The surface covered by this 84-residue minibinder belongs to a gamma-glutamylcyclotransferase AIG2-like domain-containing protein from candidate division NC10. One part of it, a helix and the loop that follows, lay against the binder's third and fourth helices. Next to it, a site rich in aromatic side chains and arginines held the binder's C-terminal tail. All structures and binding effects described here were inferred by computation, and none was observed in an experiment.

Target sequence: MLYFAYGSNMHPGNMRKRCPGCTFVAAARLREYRLAFTRAWASWGGGGVADIQPAPESIVEGVVWEITAAHRDALDVYEEYPNAYTRKDMVVETFDGRSLTAFAYIARPAGNHRPLRRYLRQIIEGAKAHGLSPGYIAFLEAVPTEA

Starting binder sequence: MSKFEKRILEAENLSEEELVELAKELAKEEGLSEEEFKIAFGKVRMAYFSEGNEEMYEKLERIAKRVVMEYYGISEEDINFYPN

A model of the two together, with the target as the first chain:
């Protein structure tokens, strides 16, 4: 099954650990959504964690992985599904113009927060590792953080 | 439900310190990797959440963090339970 990651699961080190044997498929864009940080994650200092919200004329860039049902079940534990995050099928476009249907995790929103610097660093490293656009990486680097 | 998960659920009334030591012993007995431990313990935490037991849900998070640091040797700054 296809999984669209736009947060820390873009990081290849995280996916290698959480979903051993998963396959990178493509970098992709989700149109009409914006990156947001809509839940505080108390377990690691209360920093905001990644979400996507409907937003006209906006784009989220991310990574499409091919994963198994066992991999999804493992990810559900990290996402505290269905309590903190739900799953939704998305149509994403690869950078070479292919349309893919992949599920993404969508938070149950609980305000607006700032990510911790070390959390955002994983998102940026994942973005760089998979060749997301320079403009999107610059956007990520400008996201306000908590210490 | 795994043997690890059942043992932790059965030990609900132990102190936080006692649960940390039990969790380490079980991780050693089962030969769990850090990731296997995090998944197994996370399932127990989510079971308590579904039952409305927020006290145990939060307590087990602190215990998991301690086991990852003390048994698996991960520094606090390198701990990664981040979702999404």
């Amino acid at each position: 099954m296809l999984y669209f990651a736009y947060g820390s699961n873009m990081h290849p080190g995280n996916m290698r650990k959480r979903c051993p044997g998963c396959t990178f498929v493509a970098a992709a864009r989700l149109r009409e959504y914006r990156l947001a940080f809509t839940r505080a994650w108390a377990s690691w200092g209360g920093g905001g964690v990644a979400d996507i919200q409907p937003a006209p004329e906006s784009i989220v860039e991310g990574v499409v992985w091919e994963i198994t049902a066992a991999h999804r079940d493992a990810l559900d534990v990290y996402e505290e599904y269905p309590n903190a995050y739900t799953r939704k099928d998305m149509v994403v476009e690869t950078f070479d113009g292919r349309s893919l249907t992949a599920f993404a995790y969508i938070a149950r929103p609980a305000g607006n927060h700032r990510p911790l610097r070390r959390y955002l660093r994983q998102i940026i490293e994942g973005a760089k590792a998979h060749g997301l656009s320079p403009g999107y990486i610059a956007f990520l680097e400008a996201v306000p953080t908590e210490a | 439900m795994s043997k690890f998960e059942k043992r932790i659920l059965e030990a609900e009334n132990l102190s936080e310190e006692e649960l940390v030591e039990l969790a380490k012993e079980l991780a050693k007995e089962e030969g769990l990797s850090e990731e296997e431990f995090k998944i197994a313990f996370g399932k127990v935490r989510m079971a308590y959440f579904s039952e409305g037991n927020e006290e145990m849900y939060e307590k087990l998070e602190r215990i998991a963090k301690r086991v990852v640091m003390e048994y698996y040797g991960i520094s606090e700054e390198d701990i990664n339970f981040y979702p999404n």

Each design was made from the best binder so far, called the template, and was compared with it. Changes always refer to binder residues.

As a result of I39->R, in helix 3, predicted affinity toward the target was lost. The isoleucine had rested against target A74, V77 and Y78, a largely nonpolar patch on a helix. The variant could not be placed reliably, so its contacts are unknown, but a long, charged arginine was probably a poor match for that patch. The template stayed as it was.

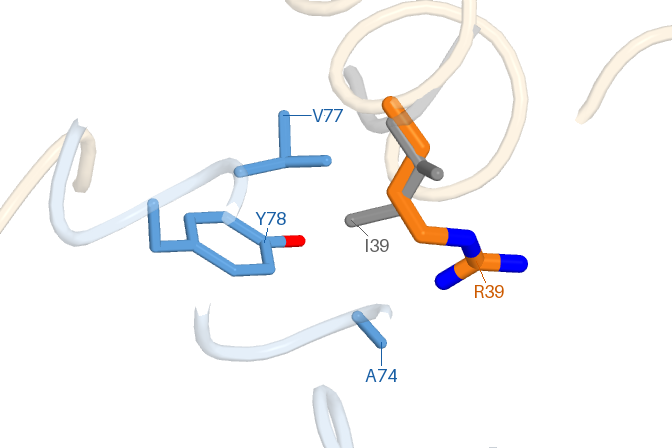
I39->R beside target A74, V77 and Y78, with the old side chain gray, the new one orange and target residues blue. Throughout, dashed lines are the polar contacts of just the one model drawn; only those that persist from model to model count as bonds in the text.

Of the template and the K65->F/I79->V/P83->W/N84->L variant, the better predicted binder was the template, by far. K65 in helix 4 and I79 in the tail had both touched target W44. P83 had nestled among target W41, V49, E79 and Y85, while N84 hydrogen-bonded to target Y6, S8, A50 and E79. No dependable model of the new complex emerged. A bulky tryptophan and a nonpolar leucine may have spoiled the fit of the tail's tip, although no single change could be blamed.

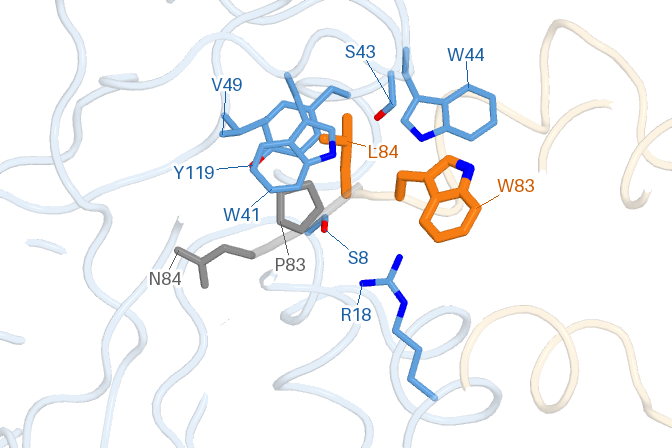
N84->L and P83->W laid onto the template's pose, near target S8, W41, V49 and Y119.

The modelled affinity of the E12->D variant, set against the template, came out about even. This loop position made no lasting contact with the target as either acid, so shortening it had little to disturb. The change was not kept.

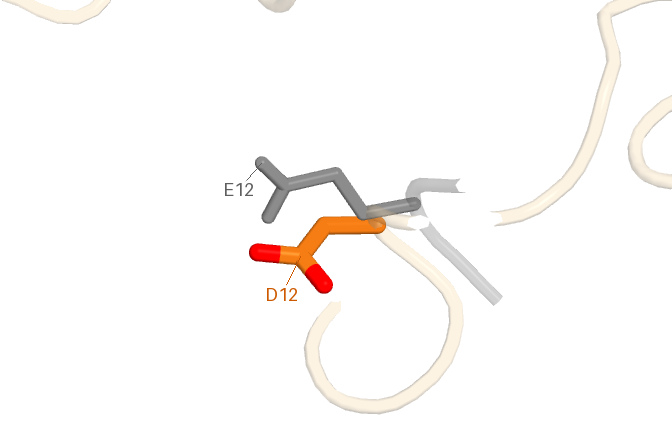
E12->D, with no target residue near enough to be drawn.

With K43->I/R45->L/N80->W/Y82->F, computed affinity fell. In helix 3, K43 had lain against target V77 and R45 had formed a salt bridge with target E80. In the tail, N80 had hydrogen-bonded to target N14 and R18, and Y82 to target R118. The variant's position on the target was uncertain. Every change made its site more hydrophobic, and the loss of polar partners plausibly explained the decline.

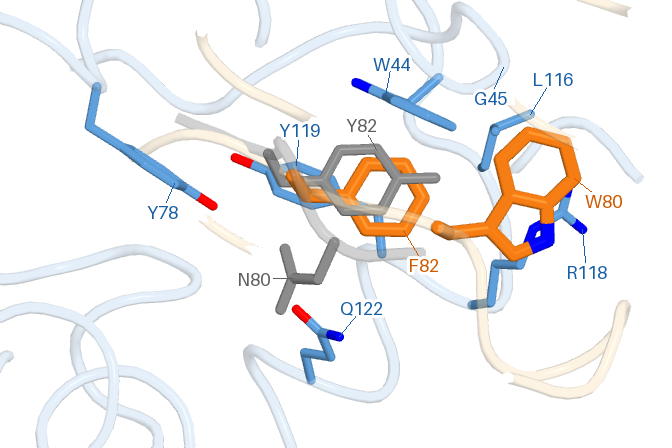
Y82->F and N80->W near target W44, Y78, R118 and Y119.

Between the template and E35->D/N80->F/F81->I/Y82->Q, the template was expected to bind far better. E35 in helix 3 had met target K17 and Y78. Along the tail, N80 had bonded to target N14 and R18, F81 had leaned on target W44, and Y82 on target R118 and Y119. The variant found no convincing placement, perhaps because the tail gave up its aromatic rings at 81 and 82 along with the amide at 80.

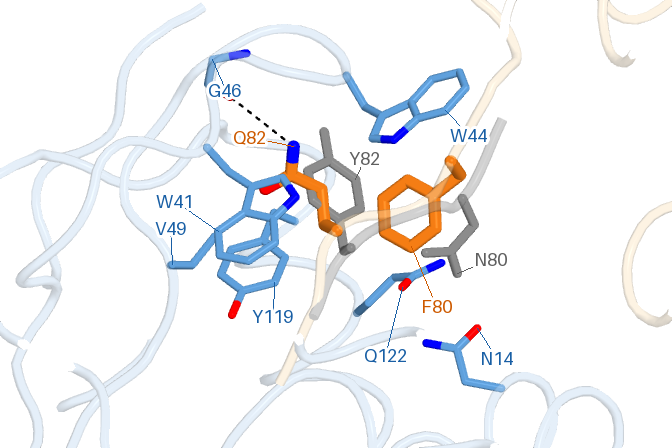
Y82->Q and N80->F near target N14, W41, W44 and Y119.

For E35->D alone, predicted affinity came out roughly level with the template. The shorter acid still touched target K17 and hydrogen-bonded to target Y78, and binder K65 picked up a bond to the backbone of target S43. This pointed to the tail changes as the likelier cause of the previous loss. The template retained E35.

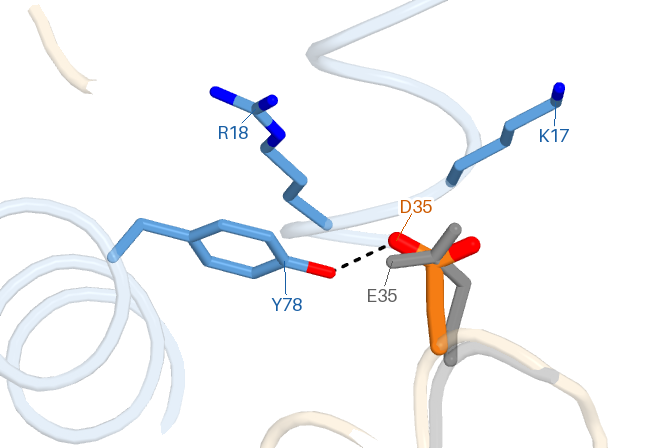
E35->D beside target K17, R18 and Y78.

As a result of F49->E, in helix 3, a great deal of predicted affinity was lost. The phenylalanine had lain against target N83, and no trustworthy arrangement was found for the glutamate variant. Target E80 is nearby, so the change may have added charge repulsion while removing nonpolar surface.

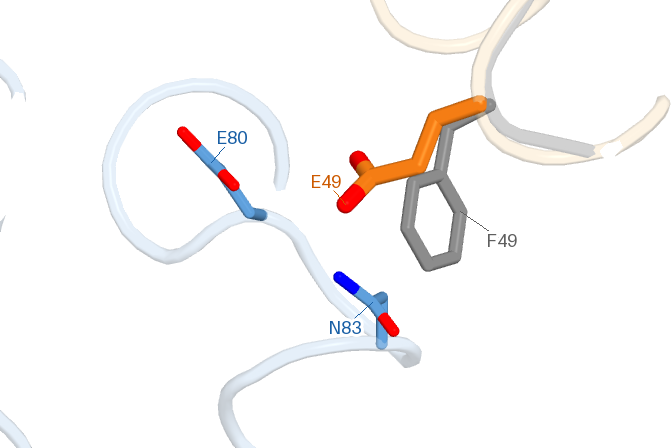
F49->E laid onto the template's pose, beside target E80 and N83.

Of the template and the F49->L variant, the better predicted binder was the variant. Leucine kept the contact with target N83, while binder I39 slipped off target Y78. The contacts did not explain the gain, though a smaller side chain that remained nonpolar may have fitted this loop of the target more easily. This design became the template.

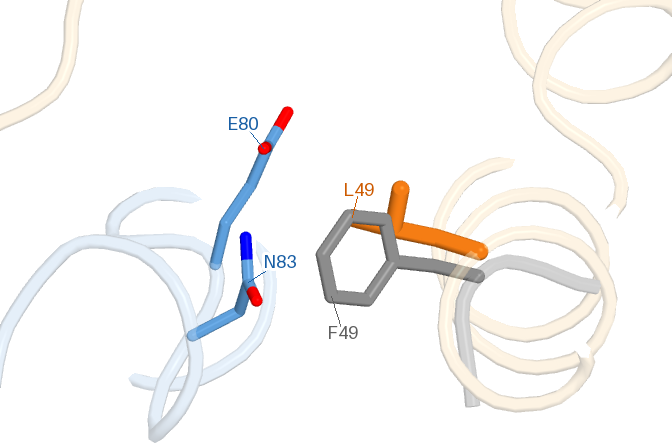
F49->L beside target E80 and N83.

Set against the new template, the computed affinity of Y82->W came out about even. This tail position kept its backbone hydrogen bond to target R18 and its contact with target Y119. It gave up a hydrogen bond to target R118, but the larger ring spread over target W44, R118 and Q122. Added packing seemingly balanced lost polar bonding, which included a bond from binder N84 to target Y119. Y82 stayed.

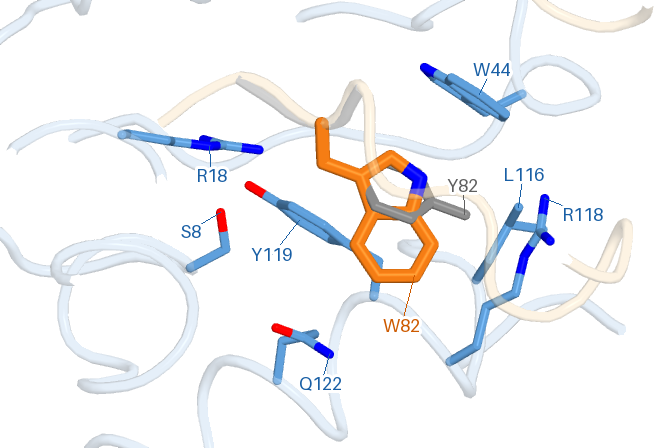
Y82->W among target R18, W44, R118, Y119 and Q122.

Through E61->G, in helix 4, predicted affinity was gained. The glutamate had pressed against target S43 and W44 and bonded to the W44 backbone, whereas glycine only grazed W44. Meanwhile binder Y82 traded its bond to target R118 for contact with target W41 and bonds to the backbone of target W44 and G46. Removing a side chain may have eased crowding at this target loop, outweighing glycine's usual cost in a helix. G61 was carried forward.

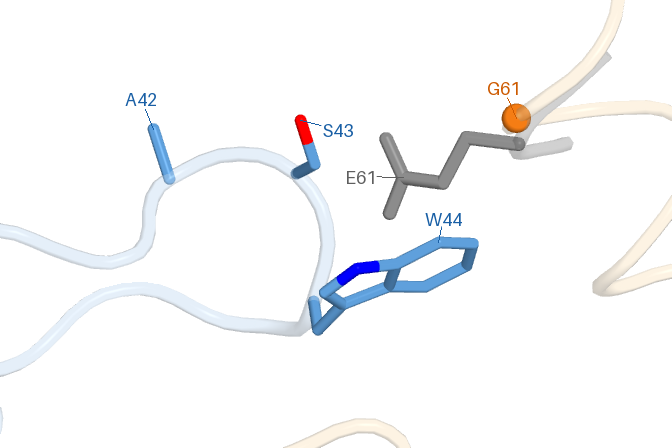
E61->G beside target A42, S43 and W44.

Of the template and N80->M/F81->W/Y82->R/P83->I, the template was much the better binder in the prediction. M80 left target N14 and R18 for Y119 and Q122, and I83 lay against target N9, R18 and Y78, away from the proline's pocket. W81 still met target W44, and R82 formed a salt bridge with target E80. The tail had rearranged, and its new contacts apparently could not replace the old fit.

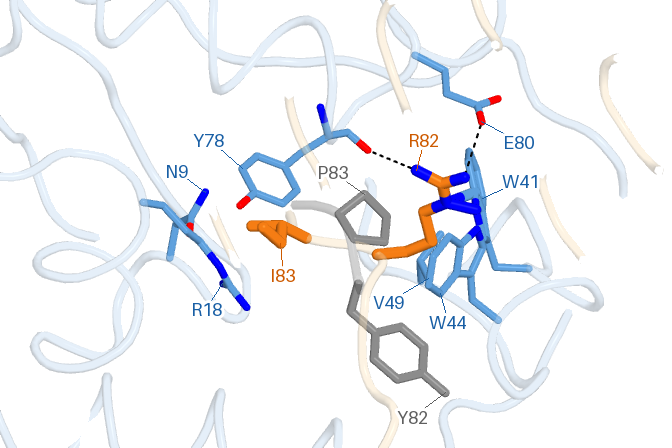
Y82->R and P83->I near target N9, R18, W41, Y78 and E80.

The expected affinity of M46->L/L49->E/Y57->R/G61->F, spanning helices 3 and 4, came out behind the template's. L46 touched target V77 and E80 where methionine had touched E80 and N83. R57 turned a hydrogen bond with target E80 into a salt bridge, but E49 brought a negative charge close to that same acid. F61 filled the space by target S43 and W44, and binder Y82 lost the contacts it had gained with G61. Both repulsion and renewed crowding would fit the earlier results, but this design could not separate them.

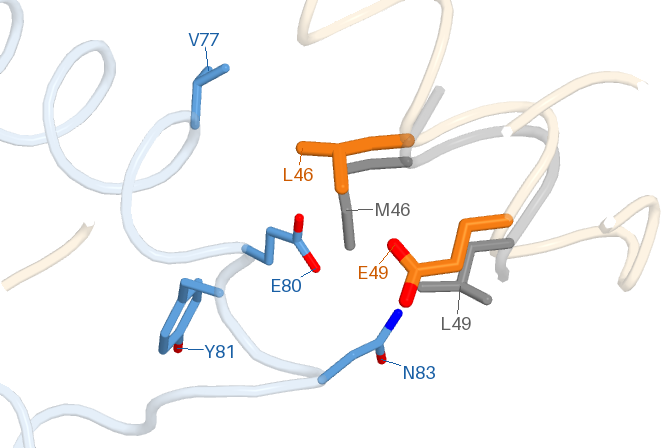
M46->L and L49->E beside target V77, E80, Y81 and N83.

With I63->V, modelled affinity was essentially neither gained nor lost. Although it belongs to helix 4, this position had no steady contact with the target before or after the side chain was trimmed. The template kept I63.

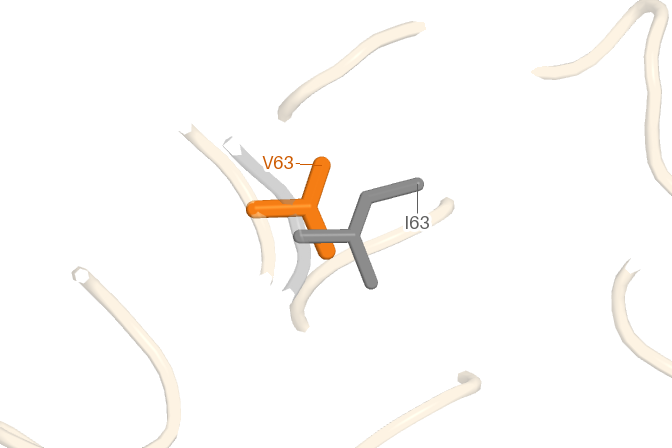
I63->V, with no target residue within drawing range.

Between the template and E77->L, in the loop leading into the tail, the prediction strongly favored the template. The glutamate had only brushed target R118. In the variant, the L77 backbone bonded to that arginine and binder I79 settled against target R118 and Y119, but binder N80 lost its bonds to target N14 and R18, and binder Y82 its bond to target W44. The acid may have helped position the tail, or offered a favorable charge near the arginine, despite making so little direct contact.

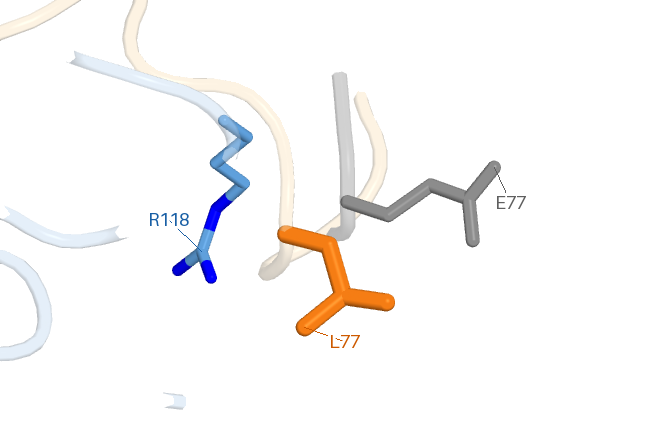
E77->L beside target R118.

The predicted affinity of S15->P/K38->I/I39->K/Y57->F came out far behind that of the template. Loop position 15 lay away from the target, and I38 touched target Y78 as the lysine had. K39, however, reached only A74 of the target's nonpolar patch, and F57 lacked the hydroxyl that had bonded to target E80. Binder R45 also lost its salt bridge to E80. The charge at 39 recalled I39->R, though the weakened polar network may have mattered as much.

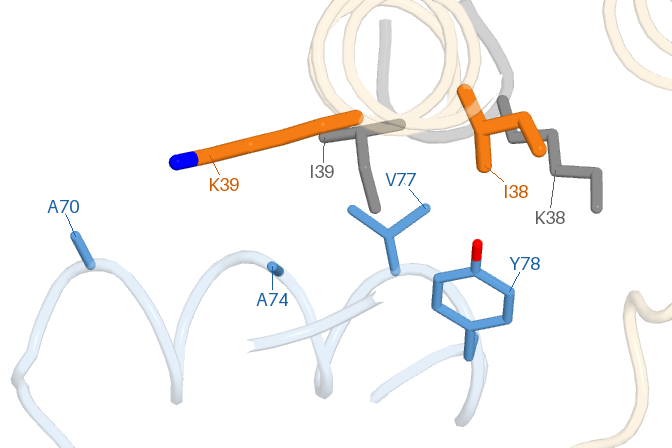
I39->K and K38->I beside target A70, A74, V77 and Y78.

As a result of Y57->H, in helix 4, computed affinity rose. Histidine preserved the hydrogen bond to target E80 without pressing against it as tyrosine had, and binder Y82 lost its bond to target G46. No new contact accounted for the gain, but a compact polar ring may suit the surroundings of a carboxylate better than a large one. H57 entered the template.

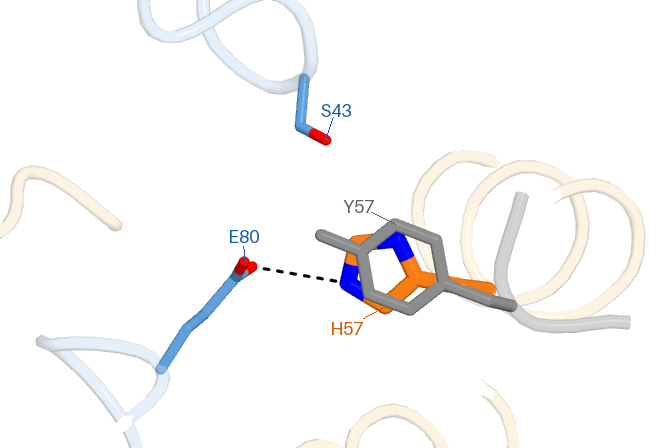
Y57->H beside target S43 and E80.

Of this template and the reversion L49->F, the better predicted binder was the template. Phenylalanine touched target E80 as well as N83, which leucine had already reached, and binder S50 gained a hydrogen bond to N83. Extra contacts therefore did not guarantee a better result. Leucine had now been preferred in two backgrounds, suggesting that the ring was too bulky here.

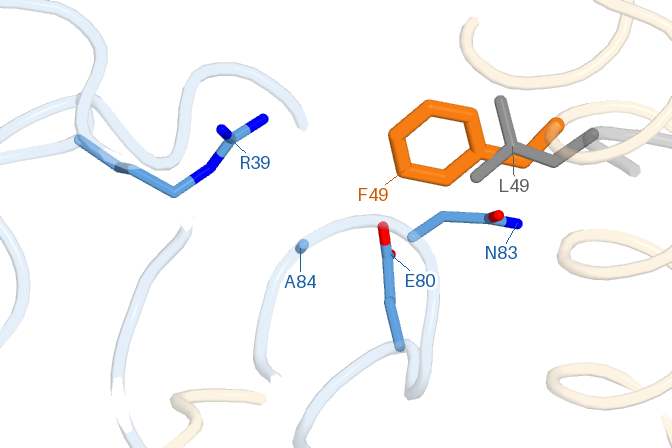
L49->F near target R39, E80, N83 and A84.

The modelled affinity of M46->L, set against the template, came out about even. This helix 3 position stayed on target E80 and exchanged target N83 for V77, apparently a fair trade between nonpolar side chains of similar size. The template was left unchanged.

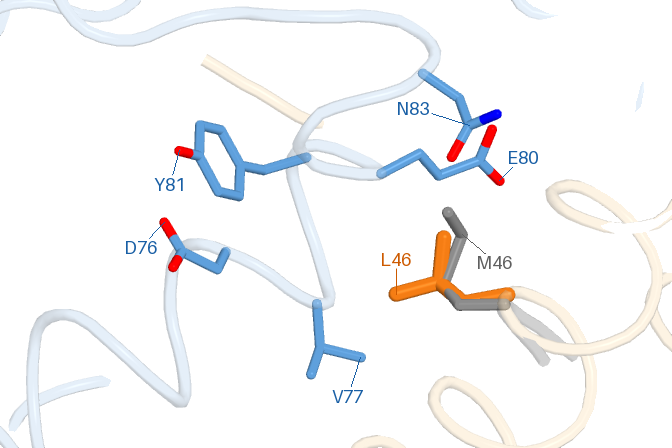
M46->L near target V77, E80 and N83.

With K28->R/F41->M/M46->L/I79->V, predicted affinity was gained. Position 28 in helix 2 and position 41 in helix 3 had no lasting target contact in either form. L46 kept target E80 but lost N83, and V79 no longer made the backbone bond from I79 to target R118. These contacts did not explain the improvement. Since M46->L alone had been neutral, the other changes or their combination presumably mattered, perhaps through the binder's own packing. All four were kept.

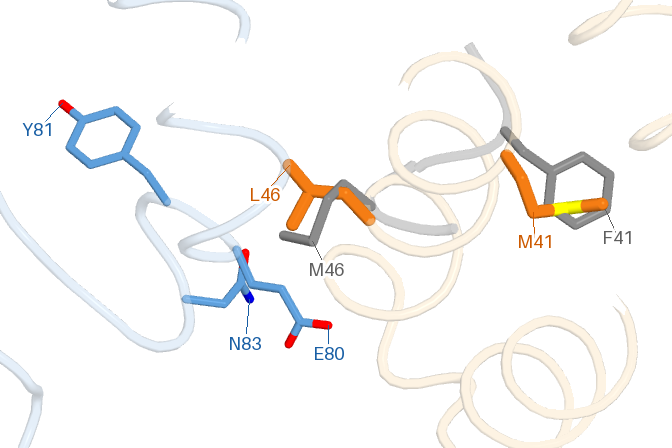
M46->L and F41->M, with target E80, Y81 and N83.

That last design was the best overall and was predicted to bind far better than the starting binder. It carried K28->R/F41->M/M46->L/F49->L/Y57->H/E61->G/I79->V.

Final binder sequence: MSKFEKRILEAENLSEEELVELAKELAREEGLSEEEFKIAMGKVRLAYLSEGNEEMHEKLGRIAKRVVMEYYGISEEDVNFYPN

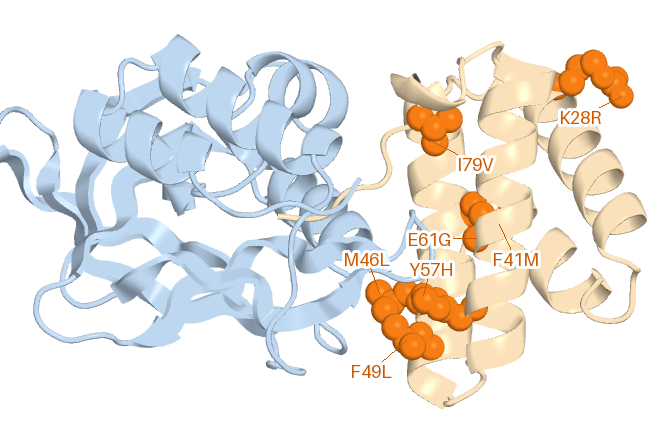
The whole final complex, with the target pale blue, the binder pale orange and side chains that differ from the start as orange spheres.

Taken together, the predictions favored keeping the binder's tail from N80 to N84 intact. That meant an amide at 80 for target N14 and R18, an aromatic ring at 81 for target W44, and tyrosine or tryptophan at 82 for target R118 and Y119. Proline at 83 fitted among target W41, V49, E79 and Y85, and asparagine at 84 bonded around target Y6 and S8. Apart from 82, these positions were changed only in groups, so the evidence supported the segment more firmly than any one member. Just upstream, glutamate at 77 was strongly preferred to leucine.

On the binder's helices, the predictions favored isoleucine at 39 against target A74, V77 and Y78, and accepted either acid at 35 and either methionine or leucine at 46. Position 49 did best with a medium-sized nonpolar side chain beside target N83. Target E80 was best served by arginine at 45 and a compact hydrogen-bonding histidine at 57, and the target loop at S43 and W44 by glycine at 61. The choices to avoid were a positive charge at 39, an acid or a large ring at 49, leucine at 77, and wholesale replacement of the tail.